User: My starting design is a nanobody against an Rha family transcriptional regulator. How does it sit?

Target: MSGLDKAITAAGGKRRLALALNIKPSSLSRWIHKYQGQVPPKRVIQVYEATGITPHELRPDLHPNPTSGLPENDTATAQKESD

Starting nanobody: ELQLVESGGGLVQAGGSLTVSCAASGSTSSINTMGWSRQAPGKERELVAEIILGRYLEYADTVKGRFTISRDNAKNTLYLQMNSLKPEDTAMYYCAAVVVNLARLSQTTYWGQGTQVTVSG

The two are predicted to dock like this:
């Protein structure tokens, strides 16, 4: 079960994921068939923002910590504004 | 379970406008995507419009510029505003909702019973 499989499911299918990412369906097919189901590193954040599948889930080799690659500022921004 | 009930269909003259609605009830918090499909007699059901992940819009080429899909999240109601209607828009219009289960890598599409739109002229 790859992170790309989770992202495809979260979007409701390959066509819908491609639409959400504004990429051609052939590009998504290439990730599946040529890159062993891996999301390209430069697309990880985009896929996270579209689907909620985290960078750790998408590319654990690049983001071994479960919170790695998540925006840090949600908590920091809230603390800053509450001051 | 999720239930979908369409309403607002009817007879309208060519060039006219009509809005159809789809009320969702039940387990609505897990809906990933909602949309409209239509089926004319003797033809396959075709996608008309959908809202993917609550924010990405897609329209069939045949309805772009004439139809507008929207959703009222507070009422869990999906709308399709149809303008400049043509006789070829005559069809049964079905609401669909896609619910996903990430643990099982599965998705389920729920369908309403449909509402008939008939465009005369």
């Amino acid at each position: 079960m790859s992170g790309l499989d989770k992202a495809i499911t979260a979007a409701g299918g390959k066509r819908r994921l491609a639409l959400a990412l504004n990429i051609k369906p052939s590009s998504l097919s290439r990730w599946i068939h040529k890159y062993q189901g891996q999301v390209p590193p430069k697309r990880v954040i985009q896929v996270y923002e579209a689907t909620g599948i985290t960078p750790h889930e998408l590319r654990p080799d690049l983001h071994p910590n479960p919170t790695s690659g998540l925006p840090e500022n949600d908590t920091a921004t809230a603390q800053k504004e509450s001051d | 379970e999720l239930q979908l009930v369409e309403s607002g269909g009817g007879l309208v003259q060519a060039g006219g406008s009509l809005t159809v609605s789809c009320a969702a009830s039940g387990s609505t918090s897990s809906i990933n995507t909602m949309g409209w499909s239509r089926q004319a007699p003797g033809k396959e059901r075709e996608l008309v419009a959908e809202i993917i992940l609550g924010r990405y819009l897609e329209y069939a080429d045949t309805v772009k510029g004439r139809f507008t899909i929207s959703r009222d999240n507070a009422k869990n109601t999906l709308y399709l505003q149809m303008n400049s209607l043509k006789p070829e828009d005559t069809a049964m219009y079905y609401c669909a909702a896609v619910v996903v289960n990430l643990a099982r890598l599965s998705q389920t599409t729920y369908w309403g019973q449909g509402t008939q739109v008939t465009v005369s002229g």

Model: Every structure and effect described here is computed, not measured. Numbering is sequential along each chain, with no antibody scheme.

The nanobody covers a mostly helical surface. In CDR1, N32 hydrogen-bonds to the backbone of target A10, and T33 rests on target R16. In CDR2, E50 forms salt bridges with target R15 and R16, and R55 hydrogen-bonds to the backbone of target E49. Binder I52, L53, Y56 and E58 together cover target A11, R16, L19, A20 and A50. CDR3 lays V100, L102, L105 and Q107 along the target's N-terminal stretch.

User: Binder L53 rests against target A11. Should L53→Y be considered a gain-of-binding change?

Model: No, it is predicted to lose much of its binding. No reliable complex emerges, perhaps because tyrosine is too bulky for the space beside target A11. The starting design remains the parent sequence, on which the next change is made.

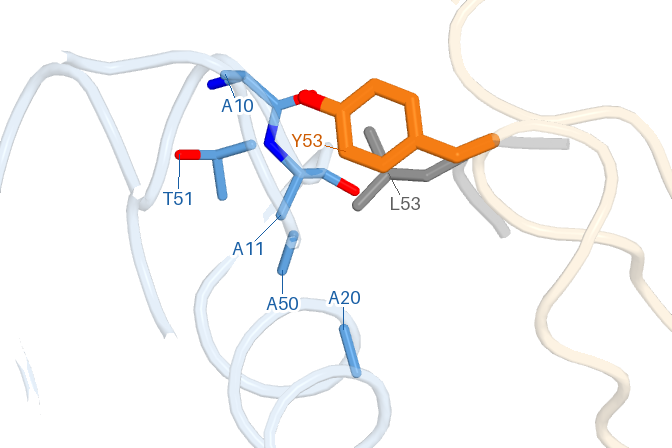
L53→Y laid onto the parent pose, with the old side chain gray, the new one orange, and target A10, A11, A20, A50 and T51 blue. Each close-up shows one of several predicted models, with close polar atoms joined by dashes; the text follows the consensus of the predictions, so the two can differ.

User: Binder V100 touches target T9. What is the expected outcome of V100→A relative to the parent sequence?

Model: Binding is likely improved. Alanine still meets target T9, while binder L53 gains target T51 and binder L102 gains target K6. A smaller side chain may let the neighboring loops settle closer. A100 is carried forward.

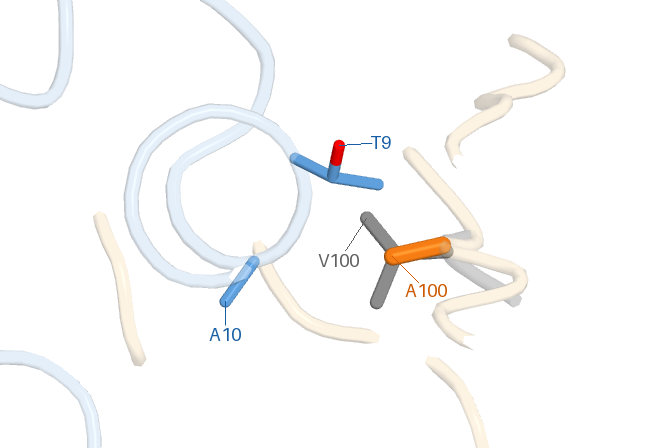
V100→A beside target T9 and A10.

User: Binder Q107 lies against target G12 and hydrogen-bonds to its backbone. Can the Q107→I design out-bind the parent sequence?

Model: No, the prediction is a tie. Isoleucine gives up the hydrogen bond but touches target T9 as well as G12, so nonpolar contact may offset the loss. Q107 stays.

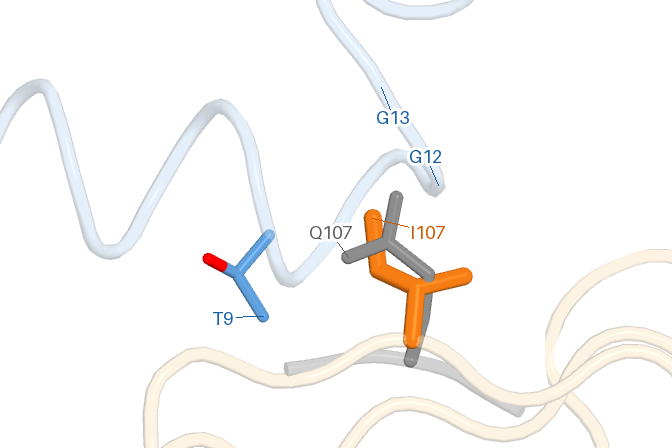
Q107→I beside target T9, G12 and G13.

User: Binder I52 sits against target R16 and L19. How does I52→Q change binding?

Model: It sharply erodes predicted binding, leaving no dependable placement. Target L19 and the hydrocarbon stem of R16 probably need a nonpolar partner, which an amide imitates poorly. I52 stays.

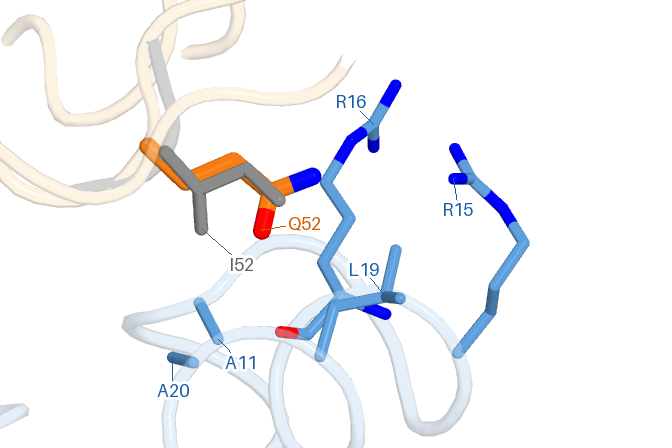
I52→Q laid onto the parent pose, near target A11, R15, R16, L19 and A20.

User: Binder L105 contacts target M1, D5 and K6. Which binds more tightly, the L105→Y design or the parent sequence?

Model: The parent sequence does, by prediction, and is retained. Tyrosine reaches the same residues, but binder L102 loses target K6. The larger ring may nudge CDR3 out of its best fit.

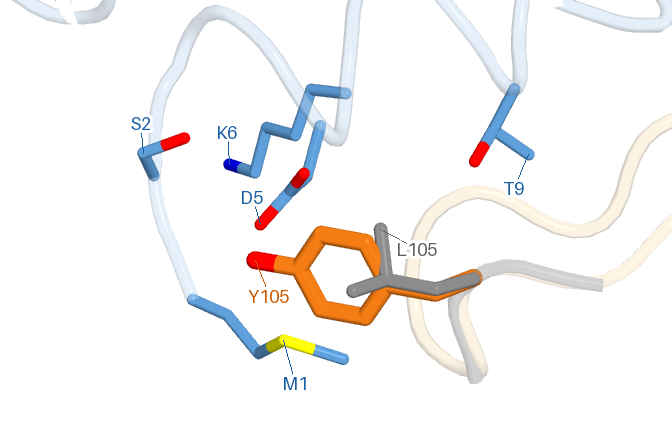
L105→Y beside target M1, S2, D5, K6 and T9.

User: Binder N32 bonds to the backbone of target A10, binder E50 pairs with target R15 and R16, and binder Y56 covers target A20 and A50. Does N32→H + E50→L + Y56→W enhance affinity?

Model: No, expected affinity is greatly diminished, with no convincing pose. Leucine cannot form the salt bridges, which is a plausible cost, but the larger histidine or tryptophan could also be responsible. None is kept.

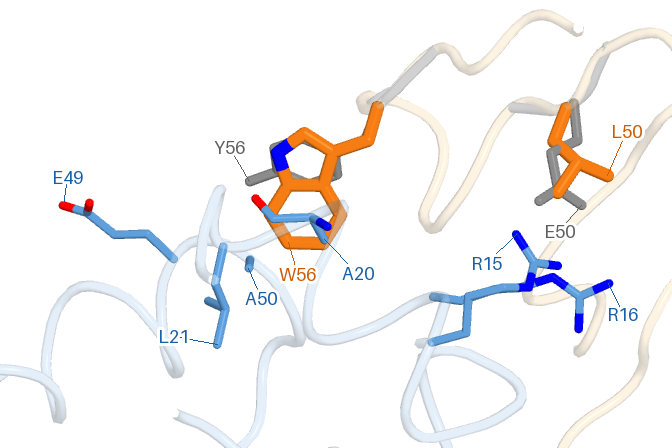
Y56→W and E50→L laid onto the parent pose, near target R15, R16, A20 and A50.

User: With A100 in place, binder L53 touches target A11 and T51. Does L53→Y count as a gain of binding in this setting?

Model: No, it again loses heavily in the prediction and has no trustworthy placement. The smaller residue at binder position 100 apparently makes no room for this ring. L53 stays.

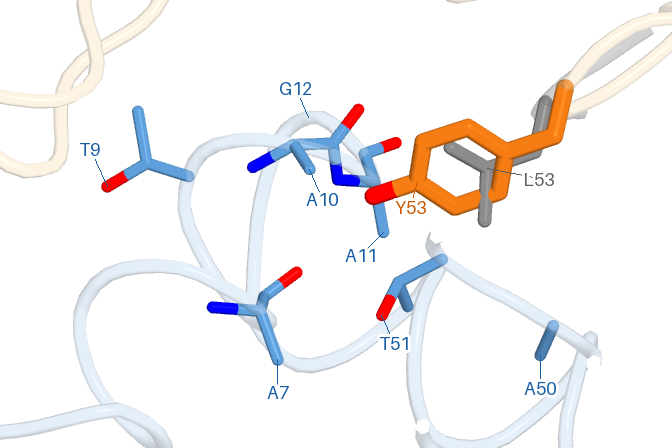
L53→Y laid onto the parent pose, near target A10, A11, A50 and T51.

User: Binder R55 bonds to the backbone of target E49. Binder V98 only grazes target G12 and R16, as binder S106 does target T9. What is expected of R55→Y + V98→S + S106→P?

Model: Binding is likely much impaired, and the complex cannot be placed with confidence. Losing arginine's hydrogen bond could matter, as could reshaping CDR3 with serine or proline. The effects cannot be separated, and all are dropped.

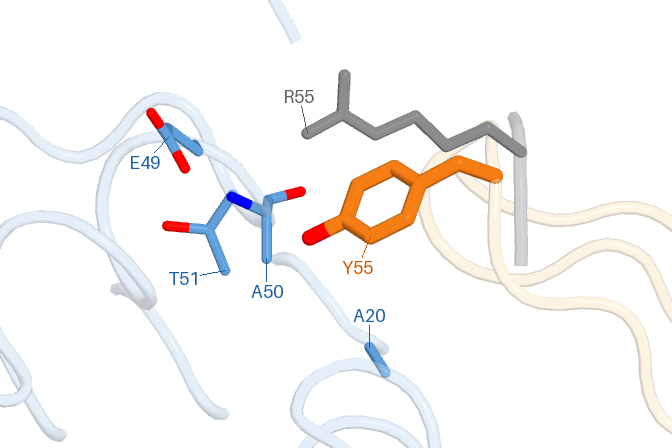
R55→Y laid onto the parent pose, near target A20, E49, A50 and T51.

User: Returning to binder L53, against target A11 and T51, can L53→S out-bind the parent sequence?

Model: No, it is predicted to fall far short, with no settled pose. Since small, polar serine and large tyrosine both fare badly, this spot seems to want a medium-sized hydrophobic side chain. Leucine remains.

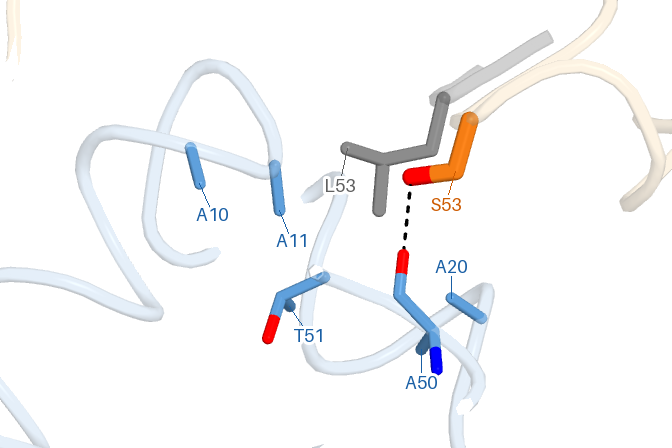
L53→S beside target A10, A11, A20, A50 and T51.

User: What does I52→D do to binding, given that isoleucine leans on target R16 and L19?

Model: It severely weakens modelled binding, and no credible complex forms. Although target R16 is positive, an acid probably cannot replace the nonpolar packing, which fits the glutamine result. I52 is retained.

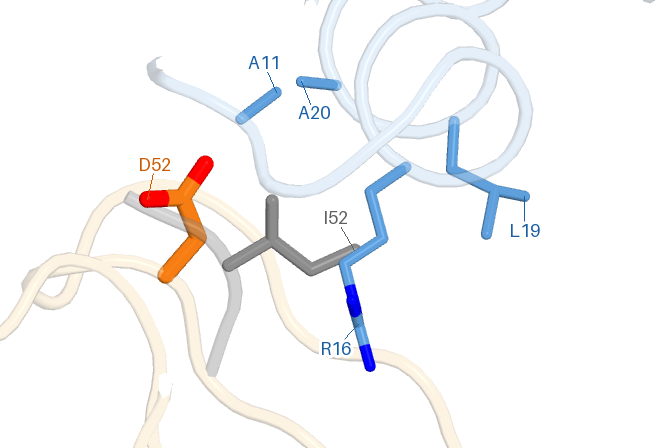
I52→D laid onto the parent pose, near target A11, R16, L19 and A20.

User: Binder Y56 covers target A20 and A50, binder E58 meets target L19, and binder S106 brushes target T9. Which binds more tightly, Y56→F + E58→Y + S106→T or the parent sequence?

Model: The new design, according to the prediction. Each position keeps its partners, so the contacts alone do not explain the gain. Phenylalanine may suit the alanines, and tyrosine may cover the leucine better than glutamate, but no single change can take the credit. All three enter the parent sequence.

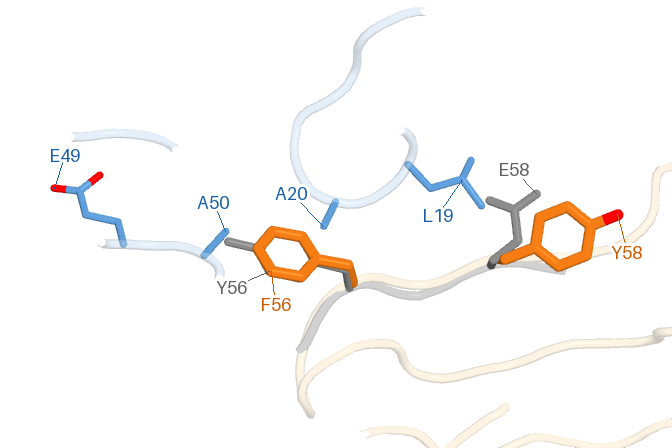
Y56→F and E58→Y beside target L19, A20, E49 and A50.

User: Binder Y58 now meets target L19, binder A100 meets target T9, and binder L102 spans target K6, T9 and A10. Does Y58→E + A100→V + L102→P show enhanced affinity?

Model: No, computed affinity is much diminished. Glutamate still touches target L19, valine touches target T9 and A10, and proline trades target T9 for target I53. Binder L53 also loses a contact the parent makes with target A10. Two changes reverse substitutions from improved designs, though this result alone cannot assign blame. The parent sequence stands.

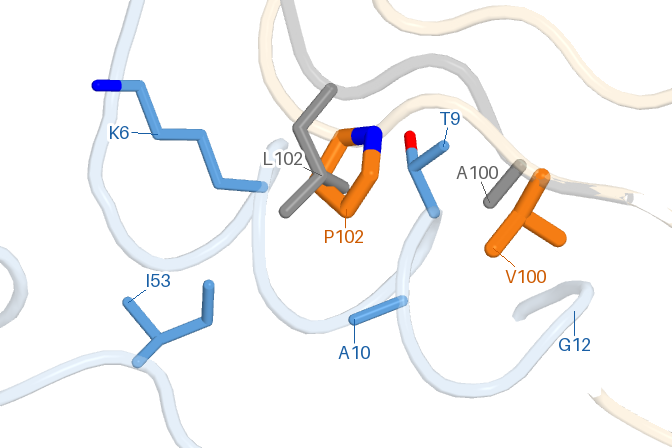
L102→P and A100→V beside target K6, T9, A10, G12 and I53.

User: Binder Q107 currently rests on target G12 and bonds to the backbone of target G13. Is Q107→S a gain-of-binding change?

Model: No, the predicted effect is neutral. Serine hydrogen-bonds to the backbone of target T9 instead, so one backbone partner may be as useful as another. Q107 is kept.

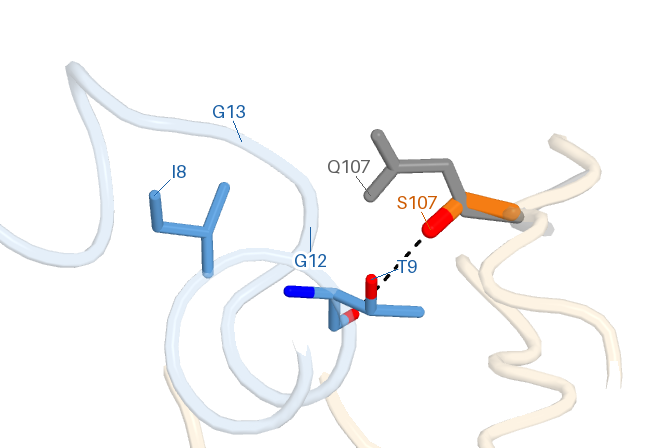
Q107→S beside target I8, T9, G12 and G13.

User: Binder I52 contacts target R16 and L19, binder T106 skims target T9, and binder Q107 engages target G12 and G13. What outcome is expected for I52→K + T106→N + Q107→H?

Model: Binding is likely far poorer, with no reliable arrangement. Lysine is the main suspect, since it would bring positive charge near target R16 and other polar replacements fare badly there. The accompanying changes may contribute, and none is adopted.

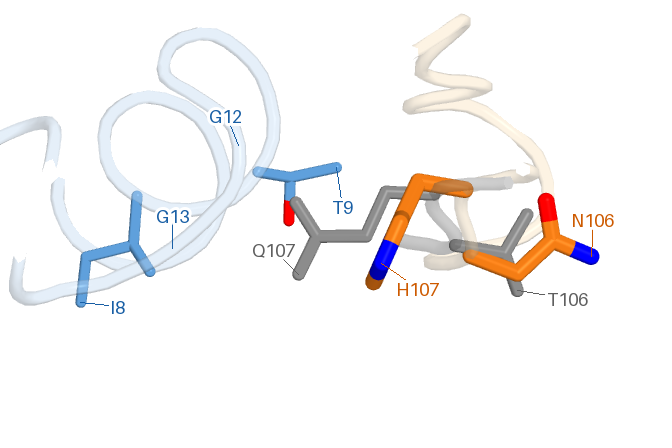
Q107→H and T106→N laid onto the parent pose, near target I8, T9, G12 and G13.

User: Binder L102 lies across target K6, T9 and A10. Can L102→P alone out-bind the parent sequence?

Model: No, they are predicted to be about level, so L102 stays. Proline touches target K6, A10 and I53, and binder L53 again loses target A10. As this is tolerated, the large loss with Y58→E + A100→V + L102→P probably involves one or both reversions.

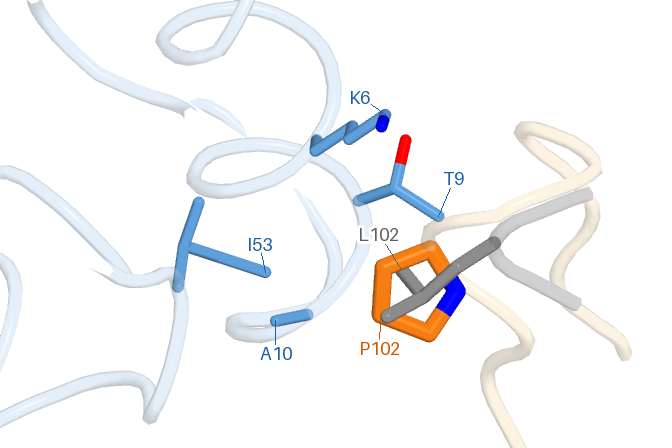
L102→P beside target K6, T9, A10 and I53.

User: Binder T33 rests on target R16 and now hydrogen-bonds to the backbone of target A11. How does T33→V change binding?

Model: It boosts predicted binding. Valine keeps the contact with target R16 without the hydrogen bond. Binder I52 gains target A11 and binder Q107 gains target T9, while binder L53 loses target A10 and binder L102 loses target K6. Valine has nearly threonine's shape, so a methyl may fit these surroundings better than a hydroxyl. V33 is carried forward.

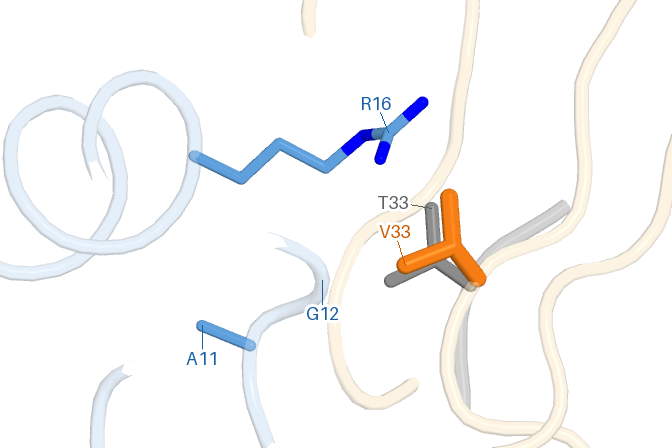
T33→V beside target A11, G12 and R16.

User: Binder F56 covers target A20 and A50. Which holds the target more tightly, the F56→T design or the parent sequence?

Model: The parent sequence is expected to. Threonine touches target L19 and A20 but no longer reaches target A50, and binder I52 loses target A11. A phenylalanine or tyrosine ring seems better able to bridge the alanines. F56 stays.

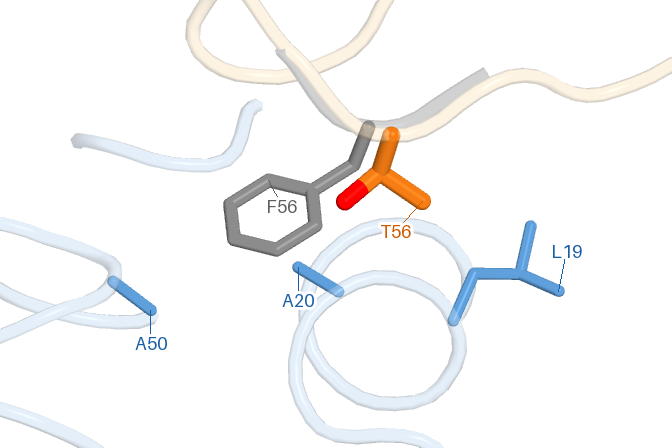
F56→T beside target L19, A20 and A50.

User: Which design is best overall, and what does this target want from a binder?

Model: The best carries T33→V + Y56→F + E58→Y + V100→A + S106→T. It is predicted to bind far better than the start, with a confidently modelled interface.

Final nanobody: ELQLVESGGGLVQAGGSLTVSCAASGSTSSINVMGWSRQAPGKERELVAEIILGRFLYYADTVKGRFTISRDNAKNTLYLQMNSLKPEDTAMYYCAAVVANLARLTQTTYWGQGTQVTVSG

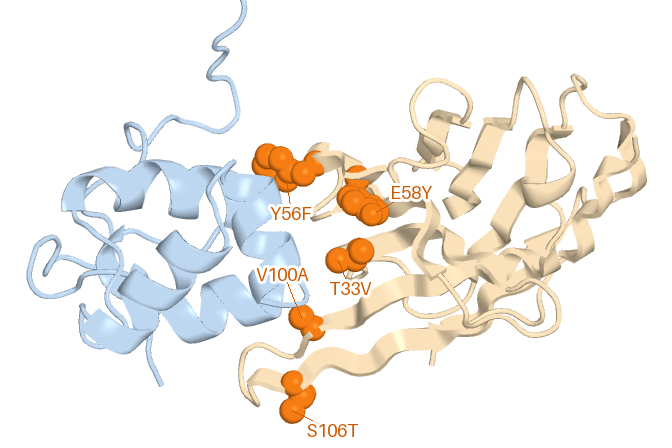
The whole final complex, with the target pale blue, the binder pale orange, and side chains that differ from the start as orange spheres.

The predictions favor a closely fitted hydrophobic center, with binder I52 and L53 over target A11, R16, L19 and T51. Around it, they favor valine at binder position 33, a small alanine at 100 against target T9, and leucine over tyrosine at 105. Aromatic residues at binder 56 and 58 cover target L19, A20 and A50, although the gain from F56 and Y58 is seen only together with T106.

The best design also keeps binder E50 paired with target R15 and R16, and binder N32 and R55 bonded to the target backbone, though none of these is tested alone. There is more freedom at binder 102, which accepts proline, and 107, which accepts isoleucine or serine. The predictions argue against polar or charged residues at binder 52, a bulky ring or small polar side chain at 53, and a short side chain in place of the ring at 56.